The binder covers a surface made mostly of loops, with adjoining strands and the start of a helix, on its target, the asymmetrical bis(5'-nucleosyl)-tetraphosphatase from Bacillota. The binder is a helical miniprotein of 80 residues.

Target sequence: MKKEKSCGAIVYRLDGDNILVLMVKHINGGHWSFPKGHVEQNETEAQTAKREIMEETGINVEIDTRFKEKVTYSPKKDVLKDVIFFAAKTEEKEYIRQQEEISKIEWVNLTDAEKKVAFENDRMMIKNFIKYITNHAEYERNI

Starting binder: NLLMEIKMKNIDKVIEKMRPVIADELPEAPKEVQEEMLAEIKEWLLDSDLVSLDSLLKMAYSTYEELAKKYRKAMAAANQ

In silico complex, binder last:
């Protein structure tokens, strides 16, 4: 049994009353997801997420580990892959697409994100993120 | 048995979901090549221990990714 691990984050920004999340389509992936990539030697999960987001989208973020979701699946026989997603707030609107790995990048209204993903685990993760950001965004606004 | 029947029904659903995905992502690929990709995806799903729709769908997308990468690399080489 071979094990793989990737880390990324739901990168988001506030736009008036809207929350926009950064979604990507990897080349050859065929589906929308969030920026992520494989853990390298001597990296923490948060370090991996920060590096991959910068590489794939050009956006430098600080990783918010208070939100952490893990999805585990089998990409092929005898392989198990964990994908860890954190959250990352940004004020940056502009991205630079990594042409070699990313075919599309889009800021997506959070209310539309569930319709864009292909997998139930991703829809559940988005639901959990909505709960997380709603609770913390209200707290931050009131301070 | 019941588990195999469930798996086979889910594989059929996954293949029919992947058909338009492949068509949209590789419109330049001949229909015969697209059907060969679907057949290969089906073989990988049958060879797996997976049963649930979501797990089979994730493997199907992963298999497609490998096949699409291989196809595009072959097309790039043929054009050089």
């Amino acid at each position: 049994m071979k094990k793989e691990k990737s880390c990324g984050a739901i990168v988001y920004r506030l736009d008036g009353d809207n929350i926009l999340v950064l979604m990507v389509k990897h080349i050859n992936g065929g589906h929308w997801s969030f920026p992520k990539g494989h853990v390298e030697q001597n990296e923490t999960e948060a370090q991996t997420a920060k590096r991959e987001i910068m590489e794939e989208t050009g956006i430098n973020v600080e990783i918010d580990t208070r939100f952490k979701e893990k999805v585990t699946y089998s990409p092929k026989k005898d392989v198990l892959k964990d994908v860890i997603f954190f959250a990352a707030k940004t004020e940056e609107k502009e991205y630079i697409r990594q042409q070699e790995e990313i075919s599309k990048i889009e800021w997506v209204n959070l209310t539309d994100a569930e319709k864009k993903v292909a997998f139930e685990n991703d829809r559940m993760m988005i639901k959990n993120f909505i709960k997380y950001i709603t609770n913390h965004a209200e707290y931050e606004r009131n301070i | 048995n019941l588990l195999m029947e469930i798996k086979m029904k889910n594989i059929d659903k996954v293949i029919e979901k992947m058909r338009p995905v492949i068509a949209d992502e590789l419109p330049e690929a001949p229909k015969e090549v697209q059907e060969e990709m679907l057949a290969e995806i089906k073989e990988w799903l049958l060879d797996s221990d997976l049963v649930s729709l979501d797990s089979l769908l994730k493997m199907a997308y992963s298999t497609y990714e490998e096949l699409a990468k291989k196809y595009r690399k072959a097309m790039a080489a043929a054009n050089q």

The binder's third helix lies across the target's Asn28 to His31 loop, its Tyr73 to Lys76 stretch and the patch around Phe119. The first and second helices reach the target's Lys25 and Lys77, respectively. All structures and binding effects here are model predictions, and experiments might show something different. Each variant is compared with the reference, the best design so far, and every change is in the binder.

What does L57Y+Y64A, a pair of changes in the third helix, do to the starting design?

Prediction: It greatly destabilizes the complex, and no reliable binding pose emerges. In the reference, Leu57 rests against the target's Phe119, while Tyr64 grazes its Asn28 to Gly30 stretch. Tyrosine may crowd the first site, or alanine may remove useful support at the second; the pair cannot tell us which.

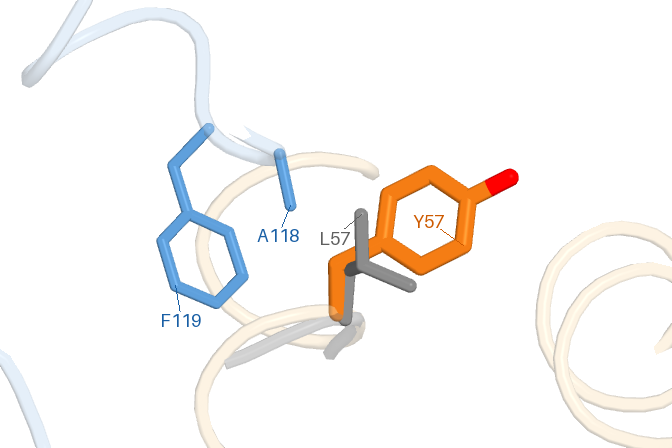
L57Y near the target's Ala118 and Phe119, with the old side chain gray, the new one orange and target residues blue. Only one of the repeated predictions is pictured each time, with dashes for its possible hydrogen bonds; only those that persist from model to model count as bonds in the text.

How does Y61H, in the middle of the third helix, fare?

Prediction: The complex is strongly destabilized, again without a trustworthy pose. Tyr61 spans the target's Gly30, His31, Ala118 and Phe119. The smaller, more polar histidine ring probably cannot cover both loops.

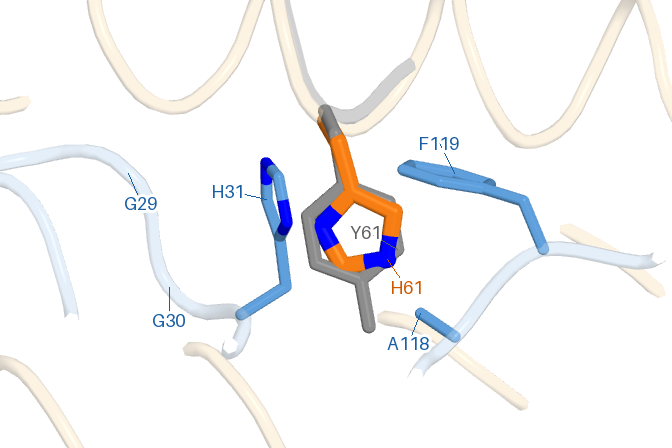
Y61H laid onto the earlier design's pose, near the target's Gly30, His31, Ala118 and Phe119.

What follows from R72K, farther along that helix?

Prediction: Stability is about the same. Lysine keeps arginine's hydrogen bond to the target's Asn28 and also leans against that residue, so either long donor seems to serve. Arg72 stays.

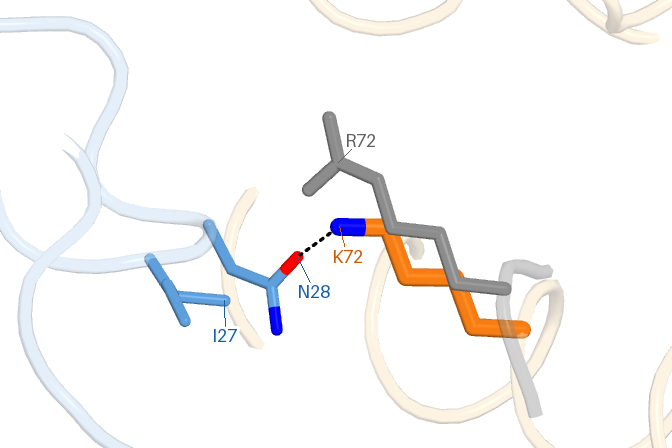
R72K beside the target's Ile27 and Asn28.

What happens when K58Y puts a ring in the third helix?

Prediction: The change stabilizes the complex and becomes the reference. Lys58 lies against the target's Tyr73 and Phe119. Tyrosine keeps those contacts and extends to Ser74 and Pro75, while the binder's Asp54 settles against Phe119. A broad ring plausibly fills this aromatic patch better than a flexible, charged chain.

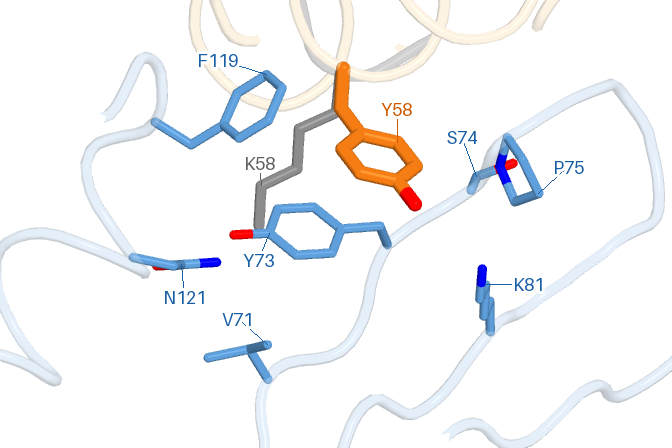
K58Y among the target's Tyr73, Ser74, Pro75 and Phe119.

How does the complex respond to E65W+A68N, in the same helix?

Prediction: It is greatly destabilized, and the binder cannot be placed with confidence. Glu65 and Ala68 both touch the target's Asn28 in the reference. Larger side chains may crowd this loop, and asparagine favors a helix less than alanine does, but neither change is tested alone.

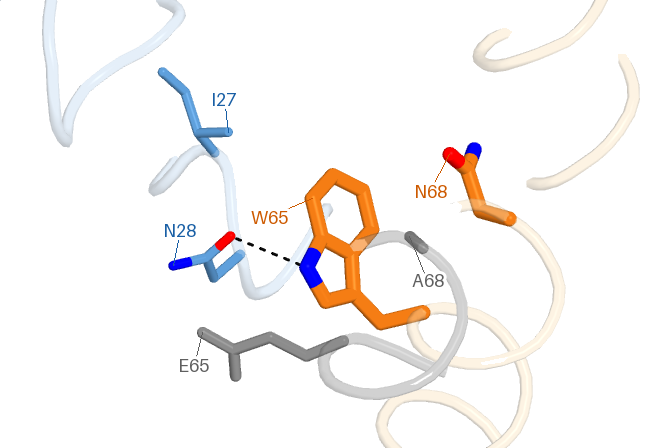
E65W+A68N near the target's Ile27 and Asn28.

What is the effect of M8L, in the first helix?

Prediction: Stability is essentially unchanged. Neither hydrophobic side chain makes lasting contact with the target, and Met8 is retained.

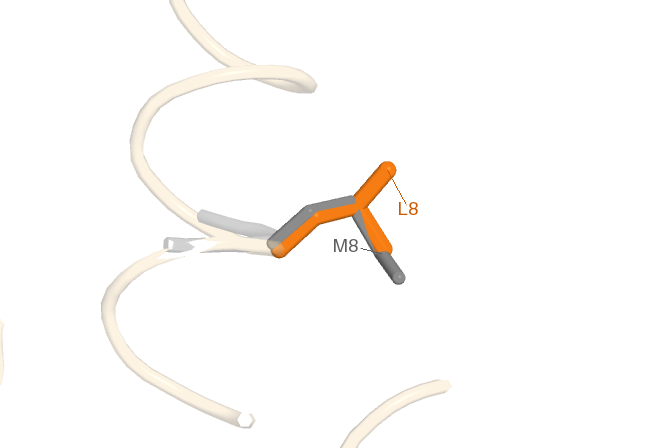
M8L, with no target residue close enough to be drawn.

And S55A, early in the third helix?

Prediction: The complex is about as stable as before. Although its neighbor Asp54 meets the target, position 55 has no steady contact as serine or alanine. The reference keeps serine.

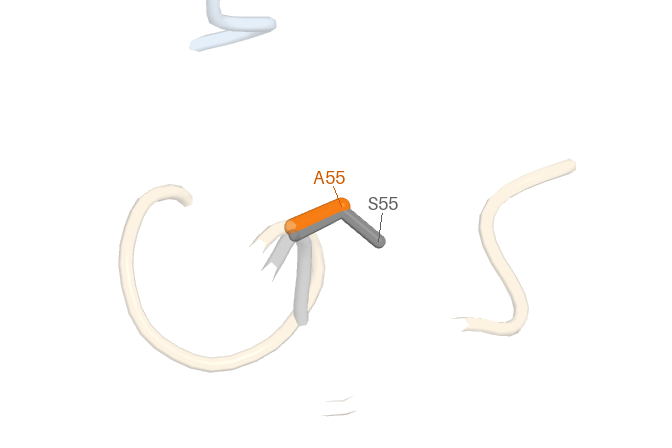
S55A, with no target residue near enough to show.

What comes of Y61N, an amide in place of a ring?

Prediction: It destabilizes the complex. Asn61 hydrogen-bonds to the target's His31 and still touches Phe119, but gives up Gly30 and Ala118. The binder's Tyr64 and Glu65 pick up the target's Gly29, and Arg72 bonds to its Ile27 backbone. These gains apparently cannot replace the ring's coverage.

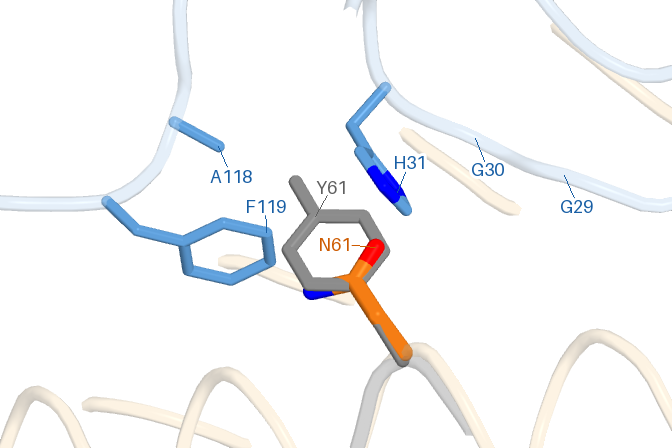
Y61N near the target's Gly30, His31, Ala118 and Phe119.

What does D54E, which lengthens an acid in the third helix, do?

Prediction: The complex is stabilized, and the reference now carries K58Y and D54E. Like aspartate, glutamate touches the target's Phe119 and Glu120 and bonds to the Glu120 backbone, but it also reaches the backbone of Asn121. The extra length probably helps the carboxylate meet the amide groups at the start of this target helix. The binder's Tyr58 trades the target's Ser74 and Pro75 for a hydrogen bond to Asn121, and Tyr64 gains contact with Gly29.

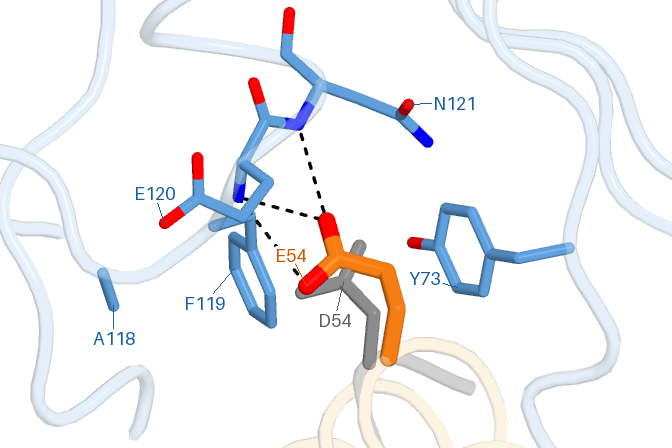
D54E beside the target's Phe119, Glu120 and Asn121.

How does E25Q, removing a charge from the first helix, turn out?

Prediction: It destabilizes the complex. Gln25 still touches the target's Gly30 but loses glutamate's salt bridge to the target's Lys25, with no hydrogen bond in its place. Leaving that lysine unpartnered may be the cost, despite a new bond from the binder's Arg72 to the target's Ile27 backbone.

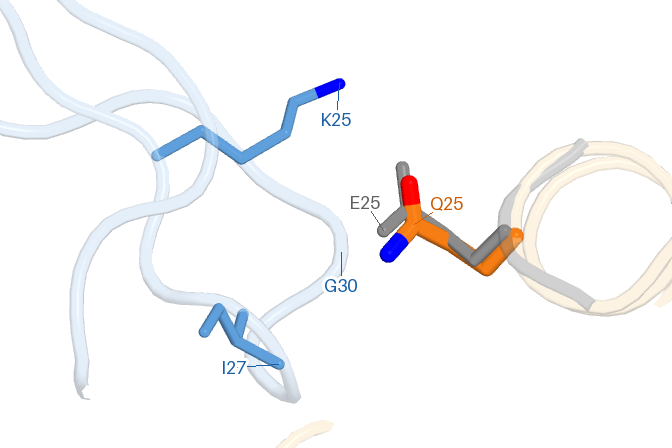
E25Q near the target's Lys25 and Gly30.

What about S62Y+Y64T, both in the third helix?

Prediction: Together they destabilize the complex severely. Tyr62 keeps serine's contact with the target's Pro75 and adds packing and a hydrogen bond with Tyr73. Thr64, however, only brushes Asn28, where tyrosine lay against Asn28 and Gly29, though the binder's Glu65 now reaches Gly29. Either the lost ring or the added bulk could be responsible; new contacts do not guarantee a better design.

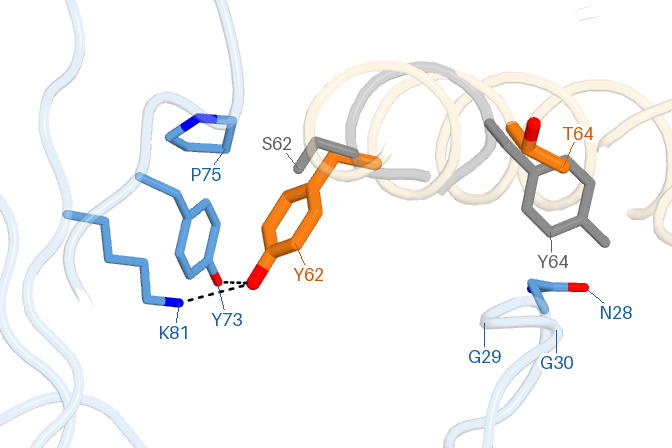
S62Y+Y64T with the target's Asn28, Gly29, Tyr73 and Pro75.

Where does M75Q, near the end of the third helix, leave the design?

Prediction: Stability hardly moves. Neither side chain engages the target steadily, and Met75 remains.

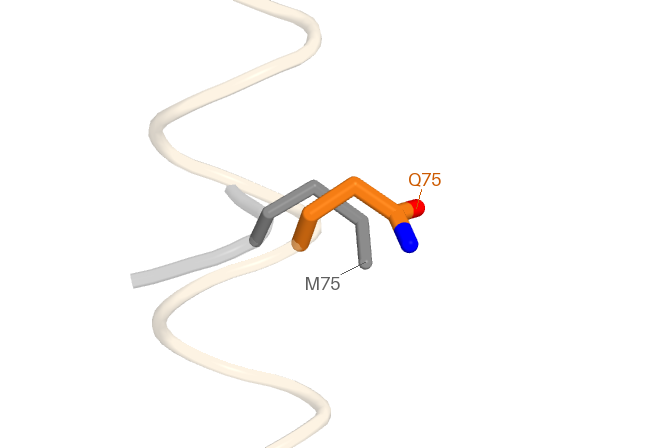
M75Q, with no target residue within drawing range.

How does D47E+Y58Q, in the second and third helices, compare?

Prediction: The pair destabilizes the complex. Asp47 forms a salt bridge with the target's Lys77, which the longer Glu47 scarcely reaches. Gln58 keeps the target's Tyr73 and Phe119 but loses tyrosine's contact with Val71 and its hydrogen bond to Asn121. Both losses could contribute.

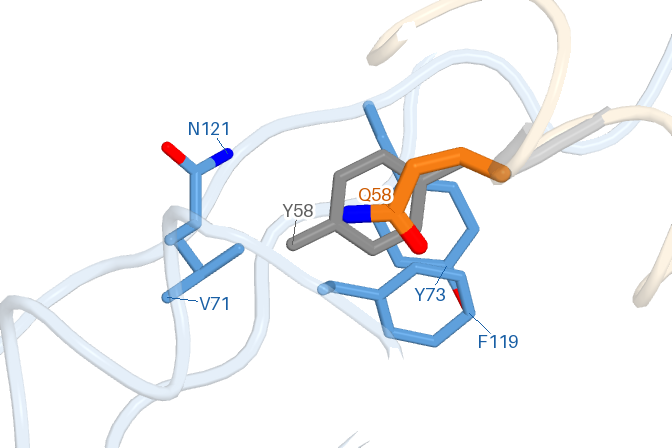
Y58Q among the target's Val71, Tyr73, Phe119 and Asn121.

What does Y61H do now that the reference carries Tyr58 and Glu54?

Prediction: It destabilizes the complex, though this time a pose is found. His61 touches the target's His31 and Phe119 but misses Gly30 and Ala118, just as asparagine does, and the binder's Arg72 gains the Ile27 backbone bond. This supports the idea that tyrosine's full span matters.

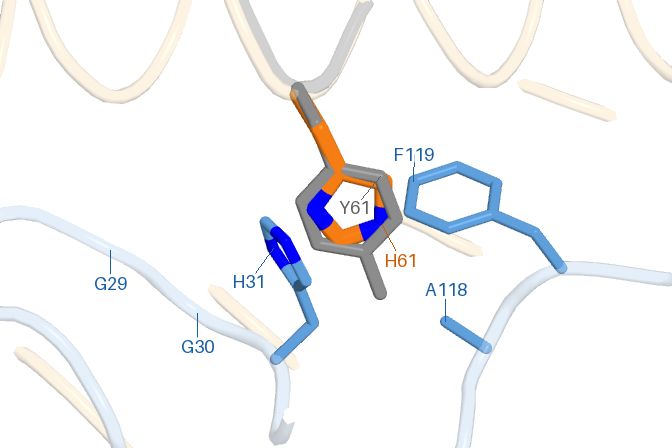
Y61H near the target's Gly30, His31, Ala118 and Phe119.

What results from Y58F+Y64L, replacing two tyrosines in the third helix?

Prediction: The complex is destabilized. Without a hydroxyl, Phe58 cannot bond to the target's Asn121, and it shifts from Val71 toward Ser74 and Pro75 while keeping Tyr73 and Phe119. Leu64 loses Gly29 and only skims Asn28. The binder's Glu25 also leaves the target's Lys25 and Gly30 for Asn28. With so much moving, neither change can be singled out.

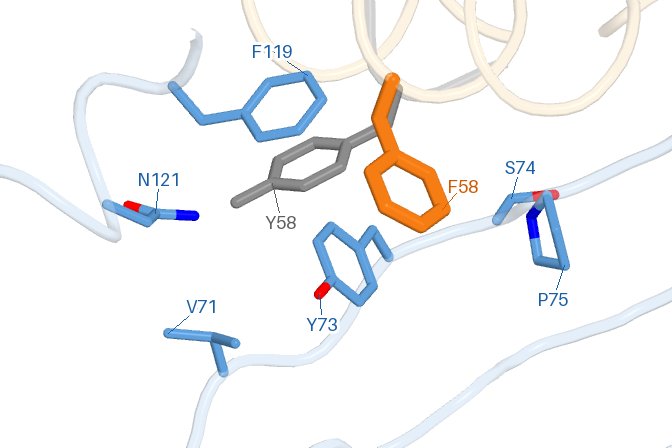
Y58F near the target's Val71, Tyr73, Pro75, Phe119 and Asn121.

How does E25L+L57V, in the first and third helices, fare?

Prediction: It sharply destabilizes the complex, leaving no dependable pose. Leucine cannot pair with the target's Lys25 as glutamate does, and valine, shorter and less suited to helices, may fall short of the target's Phe119. Either or both may matter.

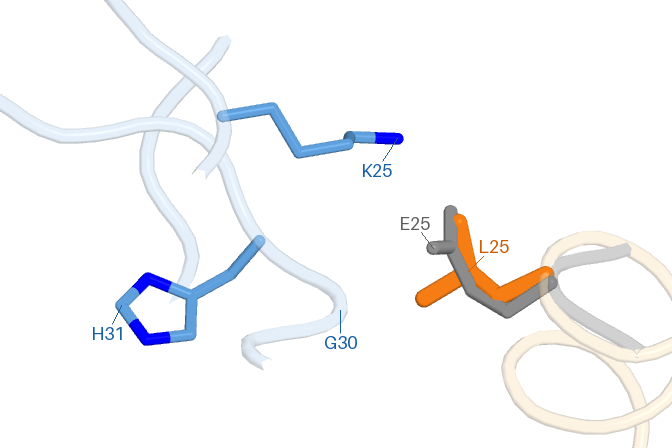
E25L laid onto the earlier design's pose, near the target's Lys25, Gly30 and His31.

What happens with E25N, a shorter amide in the first helix?

Prediction: Stability is about level, so the reference stands. Asn25 loses the salt bridge and the target's Gly30 but hydrogen-bonds to its Lys25. The binder's Arg72 gains the Ile27 backbone, and Tyr64 loses Gly29. Set beside glutamine, this suggests that a polar bond to the lysine matters more than the charge itself.

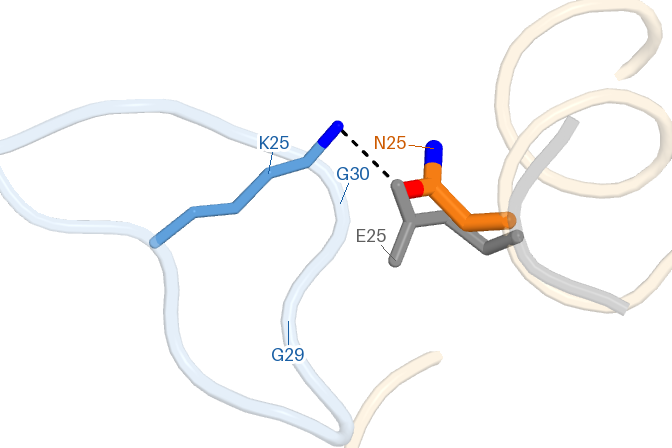
E25N beside the target's Lys25, Gly29 and Gly30.

What does reversing a charge in the first helix with K17E do?

Prediction: It leaves stability much as it was. Lysine has no steady target contact, and glutamate comes only to the fringe of the target's Ala118. The change is not kept.

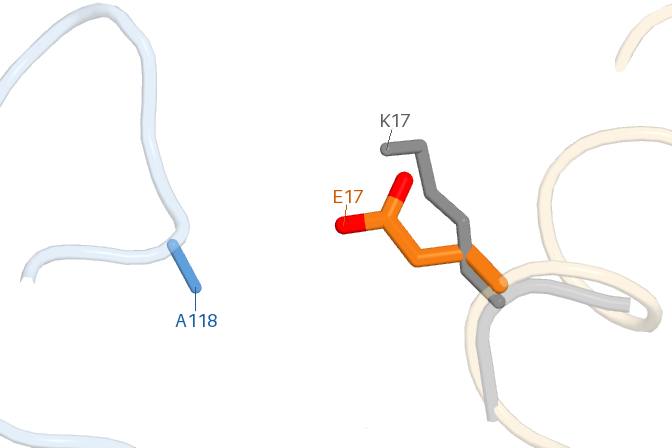
K17E near the target's Ala118.

And I6E+E25N, both in the first helix?

Prediction: The pair stabilizes the complex and becomes the reference. Asn25 again replaces the salt bridge with a hydrogen bond to the target's Lys25. The binder's Asp47 gains packing with the target's Lys77, Lys69 meets Asn28 and Arg72 bonds to the Ile27 backbone, while Tyr64 loses Gly29. Since E25N alone is neutral, the gain seems to need I6E, alone or in combination. Position 6 has no steady target contact with either residue, so direct contacts do not explain its part.

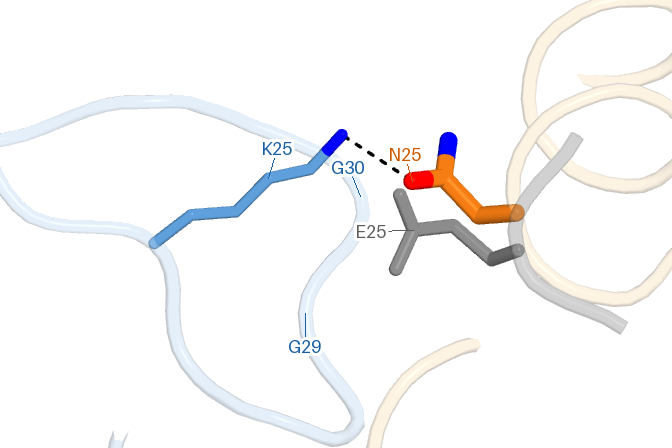
E25N with the target's Lys25, Gly29 and Gly30.

The best design overall carries I6E+E25N+D54E+K58Y. It is predicted to form a far more stable complex than the starting binder, with a confidently modelled interface.

Final binder: NLLMEEKMKNIDKVIEKMRPVIADNLPEAPKEVQEEMLAEIKEWLLDSDLVSLESLLYMAYSTYEELAKKYRKAMAAANQ

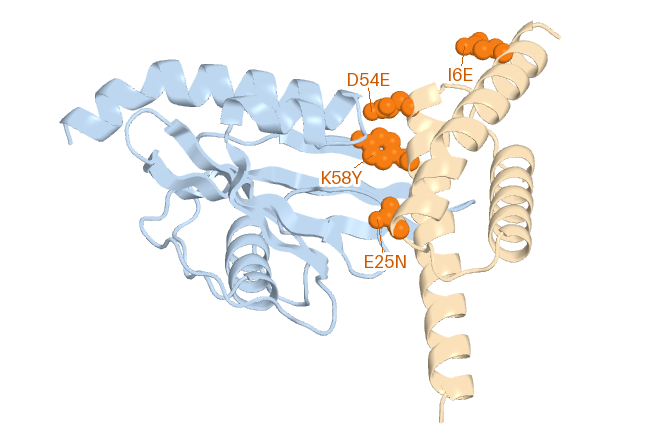
The whole final complex, with the target pale blue, the binder pale orange and side chains that differ from the start as orange spheres.

The predictions favor a binder whose third helix covers the target's Phe119 and the neighboring loops. They favor tyrosine at binder position 61, spanning the target's Gly30, His31, Ala118 and Phe119, and tyrosine at 58, with its ring against Tyr73 and Phe119 and its hydroxyl toward Asn121. Position 54 does best with glutamate, long enough to bond to the backbone of the target's Glu120 and Asn121.

At the edges, the predictions favor glutamate or asparagine at binder position 25 to engage the target's Lys25, and accept arginine or lysine at 72 for its Asn28. Glutamate at 6 is favored alongside Asn25, for unclear reasons. The binder's Asp47, Leu57, Ser62, Tyr64, Glu65 and Ala68 are prudent to keep, though they are changed only in pairs. The changes tried at 8, 17, 55 and 75 make little difference. The things to avoid are smaller polar residues at 61, glutamine at 25, and probably either stripping the ring from 64 or adding bulk beside the target's Asn28.